# Mutating a nanobody against a NifU C-terminal domain protein

The target was a bacterial NIF system FeS cluster assembly NifU C-terminal domain-containing protein.

Target sequence: MVASTSDPQVNMVLENIETMVASEGGRLELVDLGDTSLHVKYLPGVNEECPECVPTRDNVEMFMTMSLKLHAPLITDVTVEEGPPNV

Starting nanobody, numbered sequentially along the chain: EVQLVESGGGLVQPGGSLRLSCAASGRFFSRMDKAWYRQAPGKGRELVAGISSDGSTHYADSVKGRFTISRDNAKNTLYLQMNSLRPEDTAVYYCVASHFNFLNLGLVPEEAFDYWGQGTLVTVSS

Predicted complex (target, then binder):
């Protein structure tokens, strides 16, 4: 994971959301961090026994947005881009 | 698919106790984050208590010390023990669950709970 920005609150959010997606084999990549914007790429995992257990891009965006409002509220523009499955 | 069915609601006097149960179908109960929400007449839904997949519990300030959430993974059942009931606890109580583990992150998004029971009514009145 990519807890390597200059903003410790953003790093905490990235680590927390990556922990959630990694439980189903996914990961996050940091694409860009601006003064008020965050762009990440989400590479979803695969769970054939429980496909619904794998967060969708929309799920990740929802959780990311909520966590940023709580911990890093200066970030007001969030982009979550879906990448290829993390196989 | 997960189905959730609440039971145990009823009429109780102030100061009384009730125990709500929520029977869950499906095979993923133990790994899910689970919670009780309630909706008083004419009001929005609010979190009452949550239990994370690891067993950690979370409570609204209004019920802390009076209500206890628990689960039995072997029986696929979620419980809410409600003691010292007050008239303001009158509401329909909903059992909810999510495949995602977010309660331990301090997030309580009503929208993240994918599965909702139909509710059980609790009335606290003299």
């Amino acid at each position: 994971m990519v807890a390597s920005t200059s903003d410790p609150q953003v790093n905490m959010v990235l680590e927390n959301i990556e922990t959630m997606v990694a439980s189903e084999g996914g990961r996050l990549e940091l694409v860009d961090l601006g003064d008020t914007s965050l762009h990440v790429k989400y590479l979803p995992g695969v769970n054939e026994e429980c496909p619904e257990c794998v967060p969708t891009r929309d799920n990740v965006e929802m959780f990311m947005t909520m966590s940023l409002k709580l911990h890093a509220p200066l970030i007001t523009d969030v982009t979550v881009e879906e990448g290829p499955p993390n196989v | 698919e997960v189905q959730l069915v609440e039971s145990g609601g009823g009429l109780v006097q102030p100061g009384g106790s009730l125990r709500l149960s929520c029977a869950a179908s499906g095979r993923f109960f133990s790994r899910m984050d689970k919670a009780w929400y309630r909706q008083a007449p004419g009001k929005g839904r609010e979190l009452v208590a949550g239990i994370s997949s690891d067993g950690s519990t979370h409570y609204a300030d209004s019920v802390k010390g009076r209500f206890t959430i628990s689960r039995d993974n072997a029986k696929n059942t979620l419980y809410l023990q409600m003691n010292s009931l007050r008239p303001e606890d009158t509401a329909v109580y909903y059992c909810v669950a999510s495949h995602f583990n977010f309660l331990n992150l301090g997030l309580v998004p009503e929208e993240a709970f994918d599965y909702w029971g139909q509710g059980t009514l609790v009335t606290v009145s003299s």

Every structure and binding effect here was computed, not measured.

## Step 1: R31T, E111Y

The binder's Arg31, in CDR1, formed a salt bridge with target Glu24 and leaned on Cys53, while its Glu111, in CDR3, grazed target Met62 and Met66. Consider R31T with E111Y, which worsened predicted binding.

Tyr111 settled against target Met62, but Thr31 found no lasting partner. Losing the arginine's contacts may have outweighed anything the tyrosine added. The starting nanobody remained the working design.

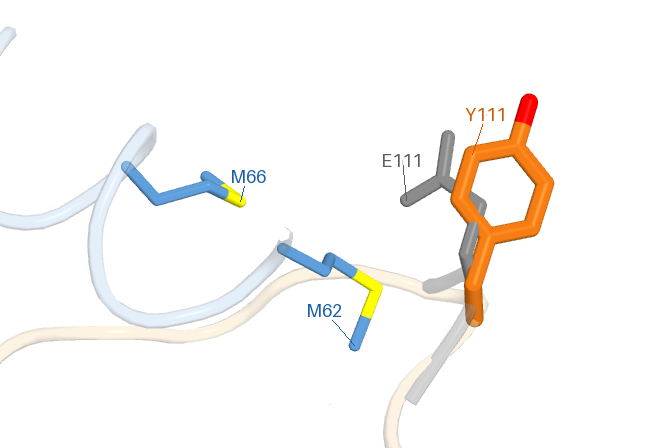
E111Y beside target Met62 and Met66, with the old side chain gray, the new one orange and target residues blue. Only one of the repeated predictions is pictured each time, with dashes for its possible hydrogen bonds; the text counts only contacts that most of the models share.

## Step 2: R27N, F100A, F102M

In CDR1, Arg27 hydrogen-bonded to the backbone of target Glu49. In CDR3, Phe100 lay against target Pro55, Asn59 and Phe63, and Phe102 also met Phe63. Checked in silico, R27N, F100A and F102M together looked like a major downgrade.

The variant could not be placed reliably on the target. Stripping both rings from a hydrophobic patch was a plausible cause, though R27N may have contributed.

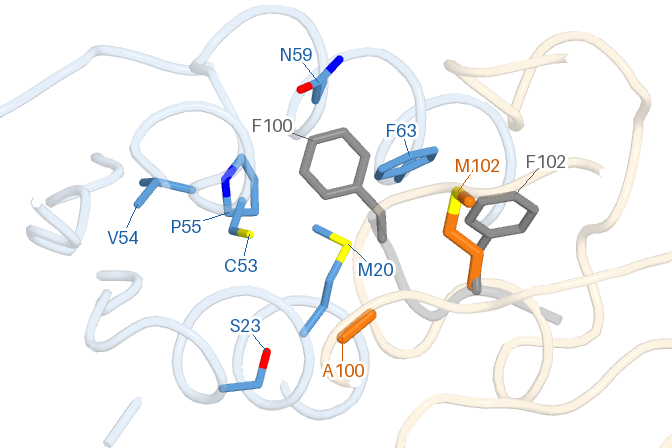
F100A and F102M, with target residues including Met20, Pro55, Asn59 and Phe63.

## Step 3: F100M, F102M

F100M and F102M replaced both binder rings around target Phe63 with methionine. The model said this greatly weakened the interface.

Met100 kept target Pro55 and Phe63 but not Asn59, and Met102 touched target Met20 and Phe63. Binder Leu107 also came off target Met66. Hydrophobicity alone seemed insufficient, perhaps because a flexible chain lacks a ring's broad, rigid face.

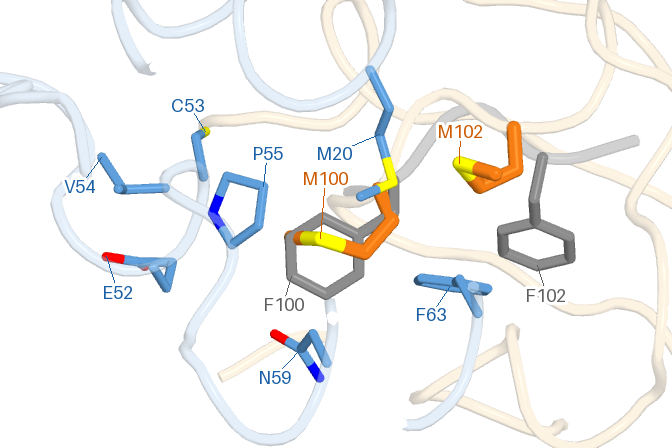
F100M and F102M near target Met20, Pro55, Asn59 and Phe63.

## Step 4: R27K, R31K, F100V

The binder's Arg27 held the backbone of target Glu49, its Arg31 paired with Glu24, and its Phe100 covered Pro55, Asn59 and Phe63. Consider R27K, R31K and F100V, which sharply worsened predicted binding.

Neither lysine held a contact, so keeping the charge did not preserve what the arginines did. Val100 reached target Met20, Pro55 and Phe63, but probably filled that space less well than a ring.

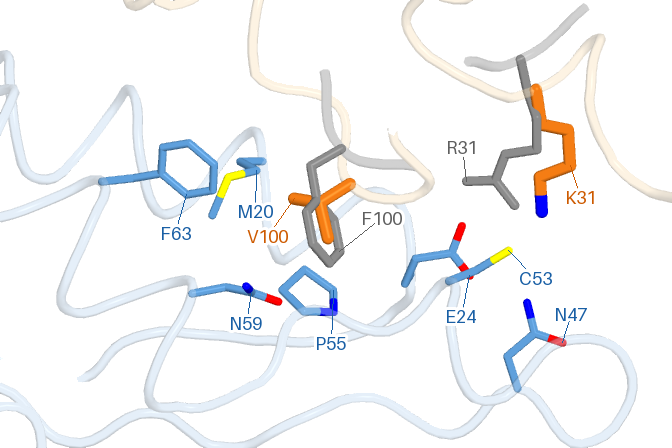
F100V and R31K, with target Met20, Glu24, Cys53, Pro55 and Phe63 among the residues drawn.

## Step 5: F100K, N101S, L105Y

Within CDR3, Phe100 sat on the target's Pro55/Phe63 patch, Asn101 brushed target Met20, and Leu105 rested on target Asn16. Checked computationally, F100K, N101S and L105Y looked like a steep downgrade.

Lys100 lay along target Glu52 through Pro55 and Asn59, hydrogen-bonding to the Glu52 backbone but missing Phe63. Ser101 still brushed Met20, Tyr105 met target Thr19 and Met20, and binder Phe102 gained Met20, Pro55 and Asn59. The binder lost its Arg31 salt bridge and the contact of its Leu107 with target Ser67. The new contacts apparently could not make up for the old ones.

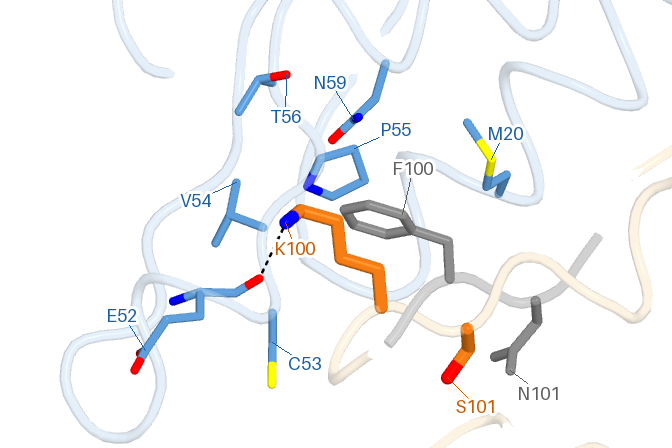
F100K and N101S near target Met20, Glu52, Pro55 and Asn59.

## Step 6: V108T

V108T put a hydroxyl on CDR3 at Val108, which had no persistent contact with the target. The model said the interface stayed about as strong.

Thr108 found no partner either, which probably explained the indifference. The working design kept valine.

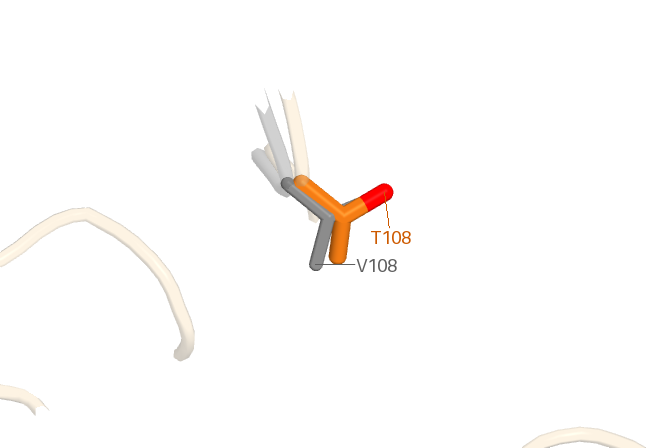
V108T, with no target residue near enough to draw.

## Step 7: R31H, Y115S

Binder Arg31 engaged target Glu24 and Cys53, and Tyr115 in CDR3 skimmed target Glu52. Consider R31H with Y115S, which made predicted binding much worse.

Neither replacement stayed in touch with the target. Binder Phe28 gained target Glu49, while binder Leu107 lost target Met66. Histidine, shorter and mostly neutral, was probably a poor stand-in for arginine, but its effect could not be separated from that of Y115S.

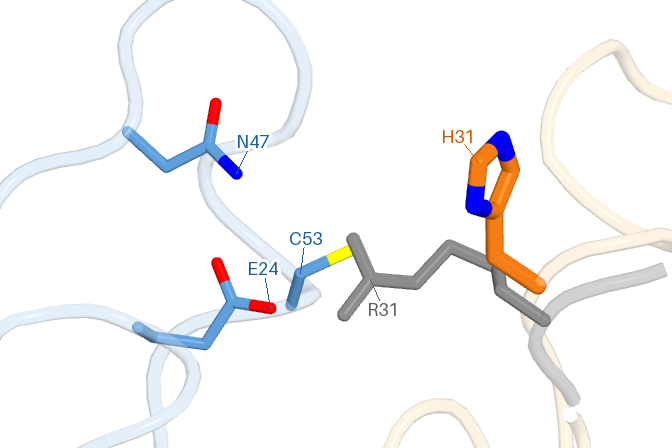
R31H with target Glu24, Asn47 and Cys53.

## Step 8: G106L

Gly106 in CDR3 only just reached target Leu70. Checked in silico, G106L looked like an upgrade, and it entered the working design.

Leu106 itself merely grazed target His71, but its neighbors changed partners. Binder Phe100 gained target Met20 and Cys53, and binder Phe102 gained target Asn16. Meanwhile, the binder's Leu105 left Asn16 and its Leu107 left target Met66 and Ser67. Replacing a flexible glycine may have favored a loop shape that seated the rings better.

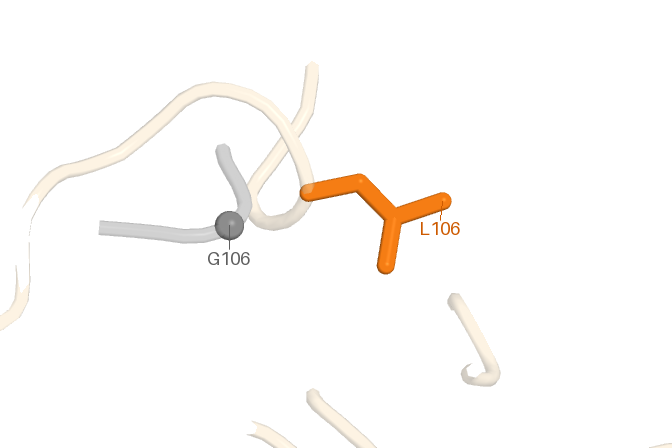
G106L, with no target residue within drawing range.

## Step 9: K34M, S52T, D54G

K34M in CDR1, with S52T and D54G in CDR2, changed binder residues that had no stable contact with the target. The model said the trio strengthened the interface, and all three were carried forward.

The replacements did not engage the target either, and binder His99 and Phe100 lost their packing against target Cys53. The contacts did not explain this gain.

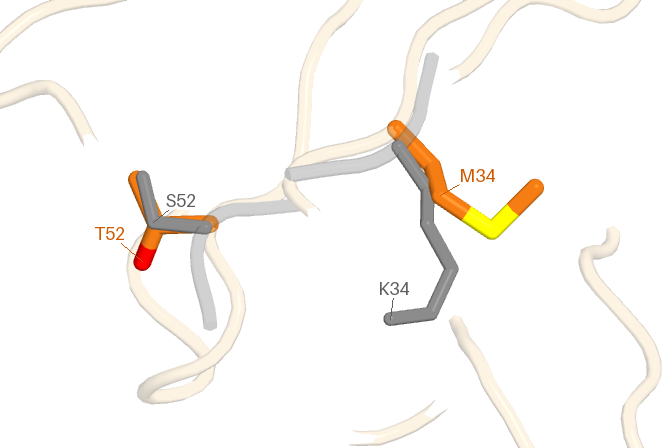
K34M and S52T, with no target residue close enough to show.

## Step 10: F100L, L103T, A112V

Binder Phe100 now covered target Met20, Pro55, Asn59 and Phe63. Further along CDR3, Leu103 lay against target Glu15, Asn16 and Thr19, its backbone hydrogen-bonded to Asn16, and Ala112 touched target Phe63. Consider F100L, L103T and A112V, which badly hurt predicted binding.

No trustworthy bound arrangement emerged. Lost hydrophobic surface at binder positions 100 and 103, or crowding at 112, could have been responsible.

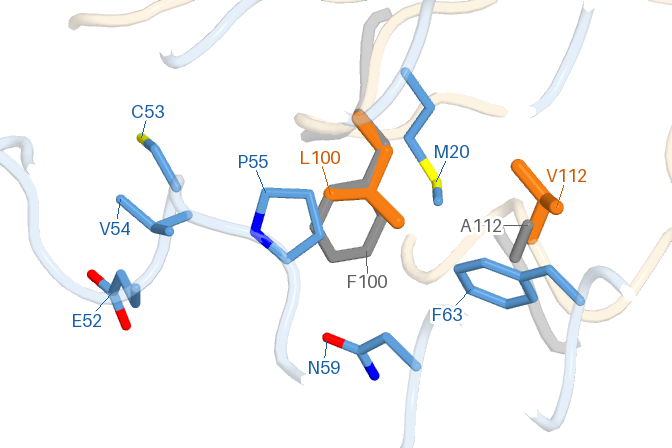
F100L and A112V, with target residues including Met20, Pro55 and Phe63.

## Step 11: F100Y

F100Y added a hydroxyl to the binder ring lying on target Met20, Pro55, Asn59 and Phe63. Checked in silico, it looked like a wash, so the working design kept Phe100.

Tyr100 retained the hydrophobic partners and hydrogen-bonded to Asn59. However, binder Arg31 lost its salt bridge and binder Phe102 lost target Phe63. Keeping the ring probably made the swap tolerable, with gains and losses roughly canceling.

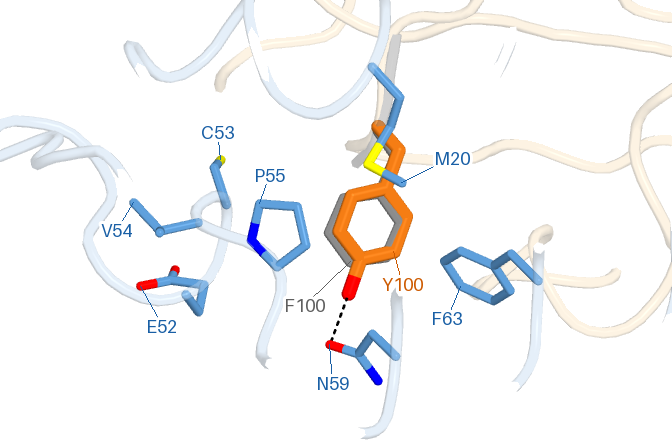
F100Y among target Met20, Pro55, Asn59 and Phe63.

## Step 12: F102D

F102D put a carboxylate where binder Phe102 had nestled against target Asn16, Met20 and Phe63. The model said this severely weakened the interface.

The binder no longer had a dependable position on the target. Because this mutation came alone, it pointed directly at position 102, where a short, charged side chain probably could neither cover the hydrophobic surface nor shed its water cheaply.

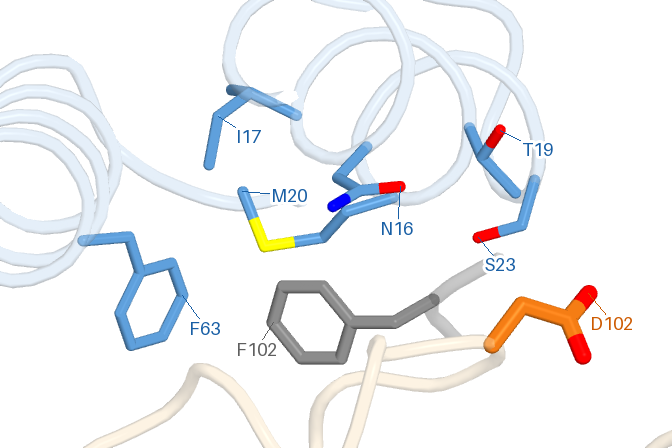
F102D, with target residues including Asn16, Met20 and Phe63.

## Step 13: F100D, F102V

The binder's Phe100 and Phe102 shared target Met20 and Phe63. Consider F100D with F102V, which left predicted binding far poorer.

The modelled complex was too uncertain to read contacts from. A charge facing nonpolar residues, next to a much smaller hydrophobe, likely undermined the center of the interface.

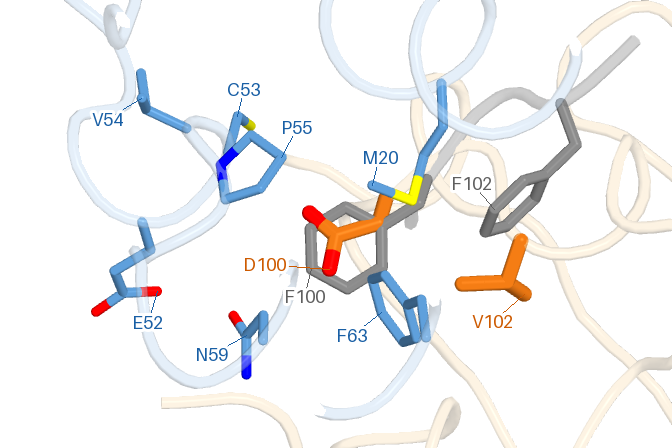
F100D and F102V shown with target Met20, Pro55, Asn59 and Phe63.

## Step 14: N101G, F102I, L106G

Binder Asn101 shared a backbone-to-backbone hydrogen bond with target Met20. The binder's Phe102 contacted target Asn16, Met20 and Phe63, and its Leu106 skimmed target His71. Checked computationally, N101G, F102I and the reversion L106G looked like a large downgrade.

The binder shifted on the target. Gly101 only brushed Met20, Ile102 kept just Phe63, and Gly106 grazed target Leu70. Binder Leu103 lost target Glu15 and Asn16, hydrogen bond included, while binder His99 gained target Cys53 and binder Leu105 gained target Asn16 and Ile17. Two extra glycines and a missing ring may have loosened the loop.

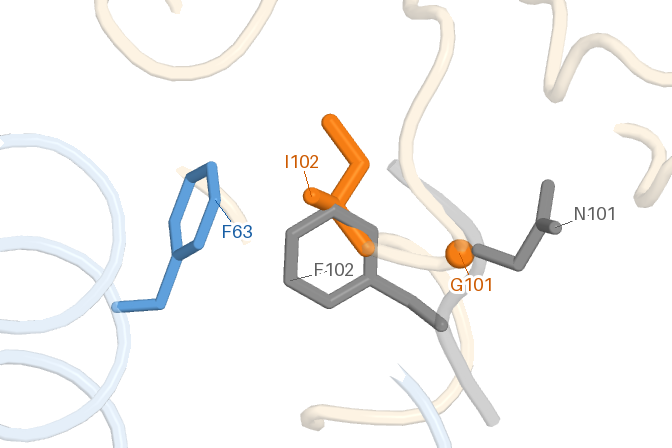
F102I and N101G with target Phe63, the old binder laid onto the new pose.

## Step 15: H58N, V108T

His58 in CDR2 had no regular target partner, while binder Val108 now lightly touched target Asn16. The model said H58N with V108T strengthened the interface, and both joined the working design.

Thr108 hydrogen-bonded to Asn16, binder Glu111 gained packing against target Met66, and Asn58 remained unengaged. V108T had been neutral in step 6, so the intervening mutations may have brought this position within reach of a partner. A contribution from H58N could not be excluded.

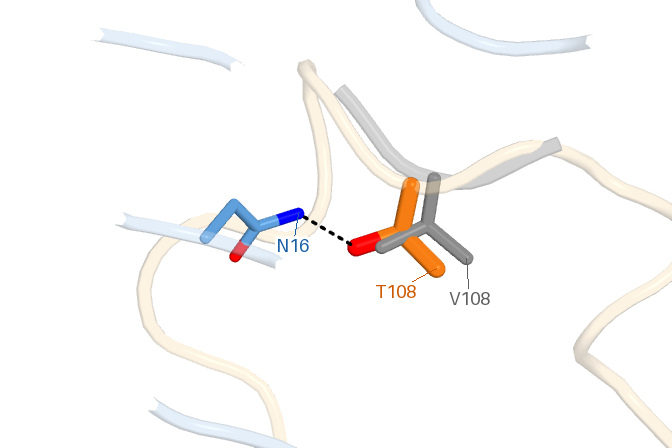
V108T beside target Asn16.

## Step 16: F100R, L103Y

Binder Phe100 occupied the patch of target Met20, Pro55, Asn59 and Phe63, and binder Leu103 rested on the target helix at Glu15, Asn16 and Thr19. Consider F100R with L103Y, which greatly worsened predicted binding.

Tyr103 preserved the leucine's contacts. Arg100 kept Met20 and Pro55 and hydrogen-bonded to target Asn59 and the Cys53 backbone, but lost Phe63. Those bonds probably could not repay the cost of putting a charge in a greasy site.

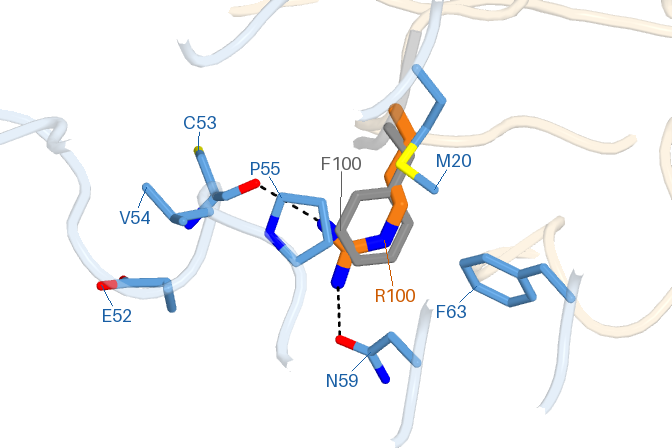
F100R with target Met20, Cys53, Pro55, Asn59 and Phe63.

## Step 17: F28Y, F100L, L103F

Phe28 in CDR1 had no consistent target contact by now, whereas binder Phe100 and Leu103 still held the target's hydrophobic patch and Asn16 helix. Checked in silico, F28Y, F100L and L103F looked like a severe downgrade.

Tyr28 stayed unengaged and Phe103 kept the existing contacts. Leu100 touched target Met20, Pro55 and Phe63 but not Asn59, binder Phe102 lost Phe63, and binder Arg31 lost its salt bridge. The missing ring at 100 was the likeliest culprit, though it was not tested alone.

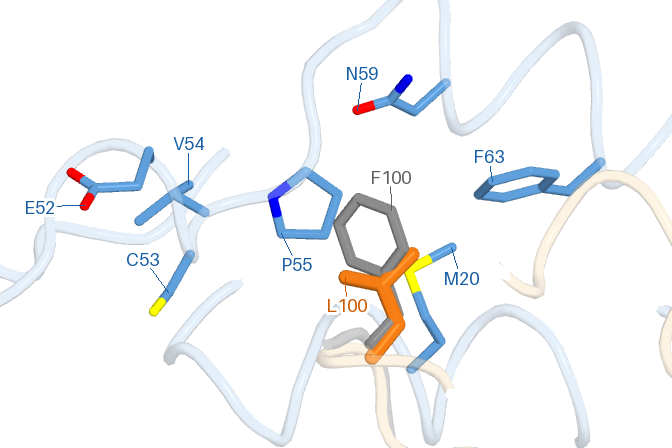
F100L near target Met20, Pro55, Asn59 and Phe63.

## Step 18: F102S, L103Y

Binder Phe102 lay against target Asn16, Met20 and Phe63, and binder Leu103 against target Glu15, Asn16 and Thr19. The model said F102S with L103Y drastically weakened the interface, so neither was kept.

No convincing placement was found. Since Tyr103 had preserved its contacts in step 16, the small, polar serine was the stronger suspect.

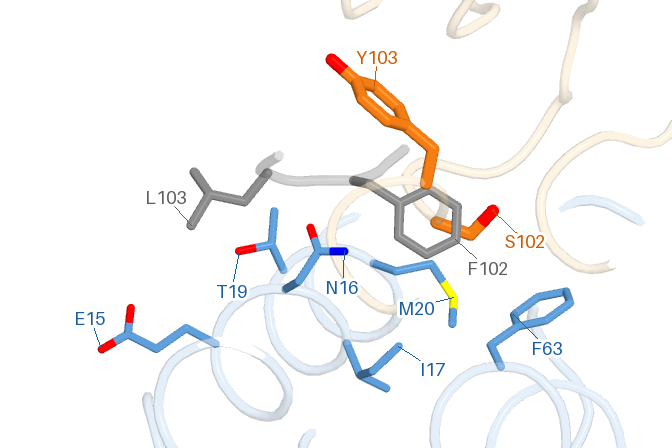
F102S and L103Y laid onto the earlier design's pose, with target Glu15, Asn16, Thr19, Met20 and Phe63.

## What this target wanted from a binder

The best design came from step 15. It carried K34M, S52T, D54G, H58N, G106L and V108T, had a confidently modelled interface, and was predicted to bind far better than the start.

Final sequence: EVQLVESGGGLVQPGGSLRLSCAASGRFFSRMDMAWYRQAPGKGRELVAGITSGGSTNYADSVKGRFTISRDNAKNTLYLQMNSLRPEDTAVYYCVASHFNFLNLLLTPEEAFDYWGQGTLVTVSS

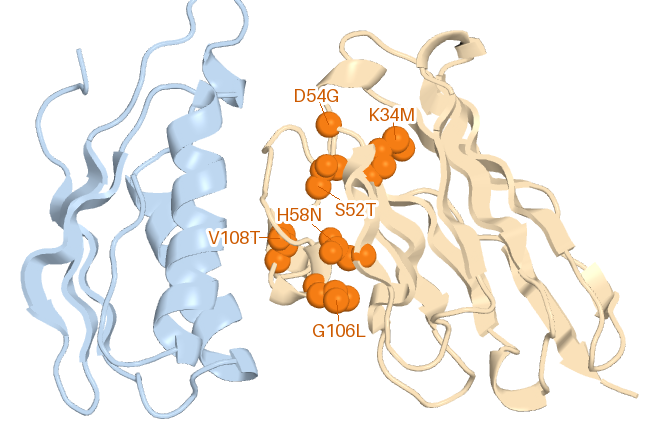
The whole final complex, with the target pale blue, the binder pale orange and side chains that differ from the start as orange spheres.

The predictions favored aromatic rings at binder positions 100 and 102, over target Met20 and Phe63, with the first also covering Pro55 and Asn59. Tyrosine was tolerated at 100. Every variant lacking either ring fared much worse, although only F102D isolated such a loss.

Around that core, they favored a CDR3 that engaged target Asn16 through the backbones of Leu103 and Asn104 and a hydrogen bond from Thr108. Nonpolar side chains flanked the rings: binder Leu103 on target Glu15 and Thr19, binder Leu107 on target Met12 and His71, and binder Pro109 and Ala112 on target Phe63. Leucine beat glycine at binder position 106 despite hardly meeting the target, and Met34, Thr52 and Gly54 helped as a group for unexplained reasons. Arginine looked the safest choice at binder position 31, opposite target Glu24, although F100Y lost that salt bridge at no net cost.

The predictions argued against charged, small or merely aliphatic side chains at binder positions 100 and 102, even when they brought new hydrogen bonds.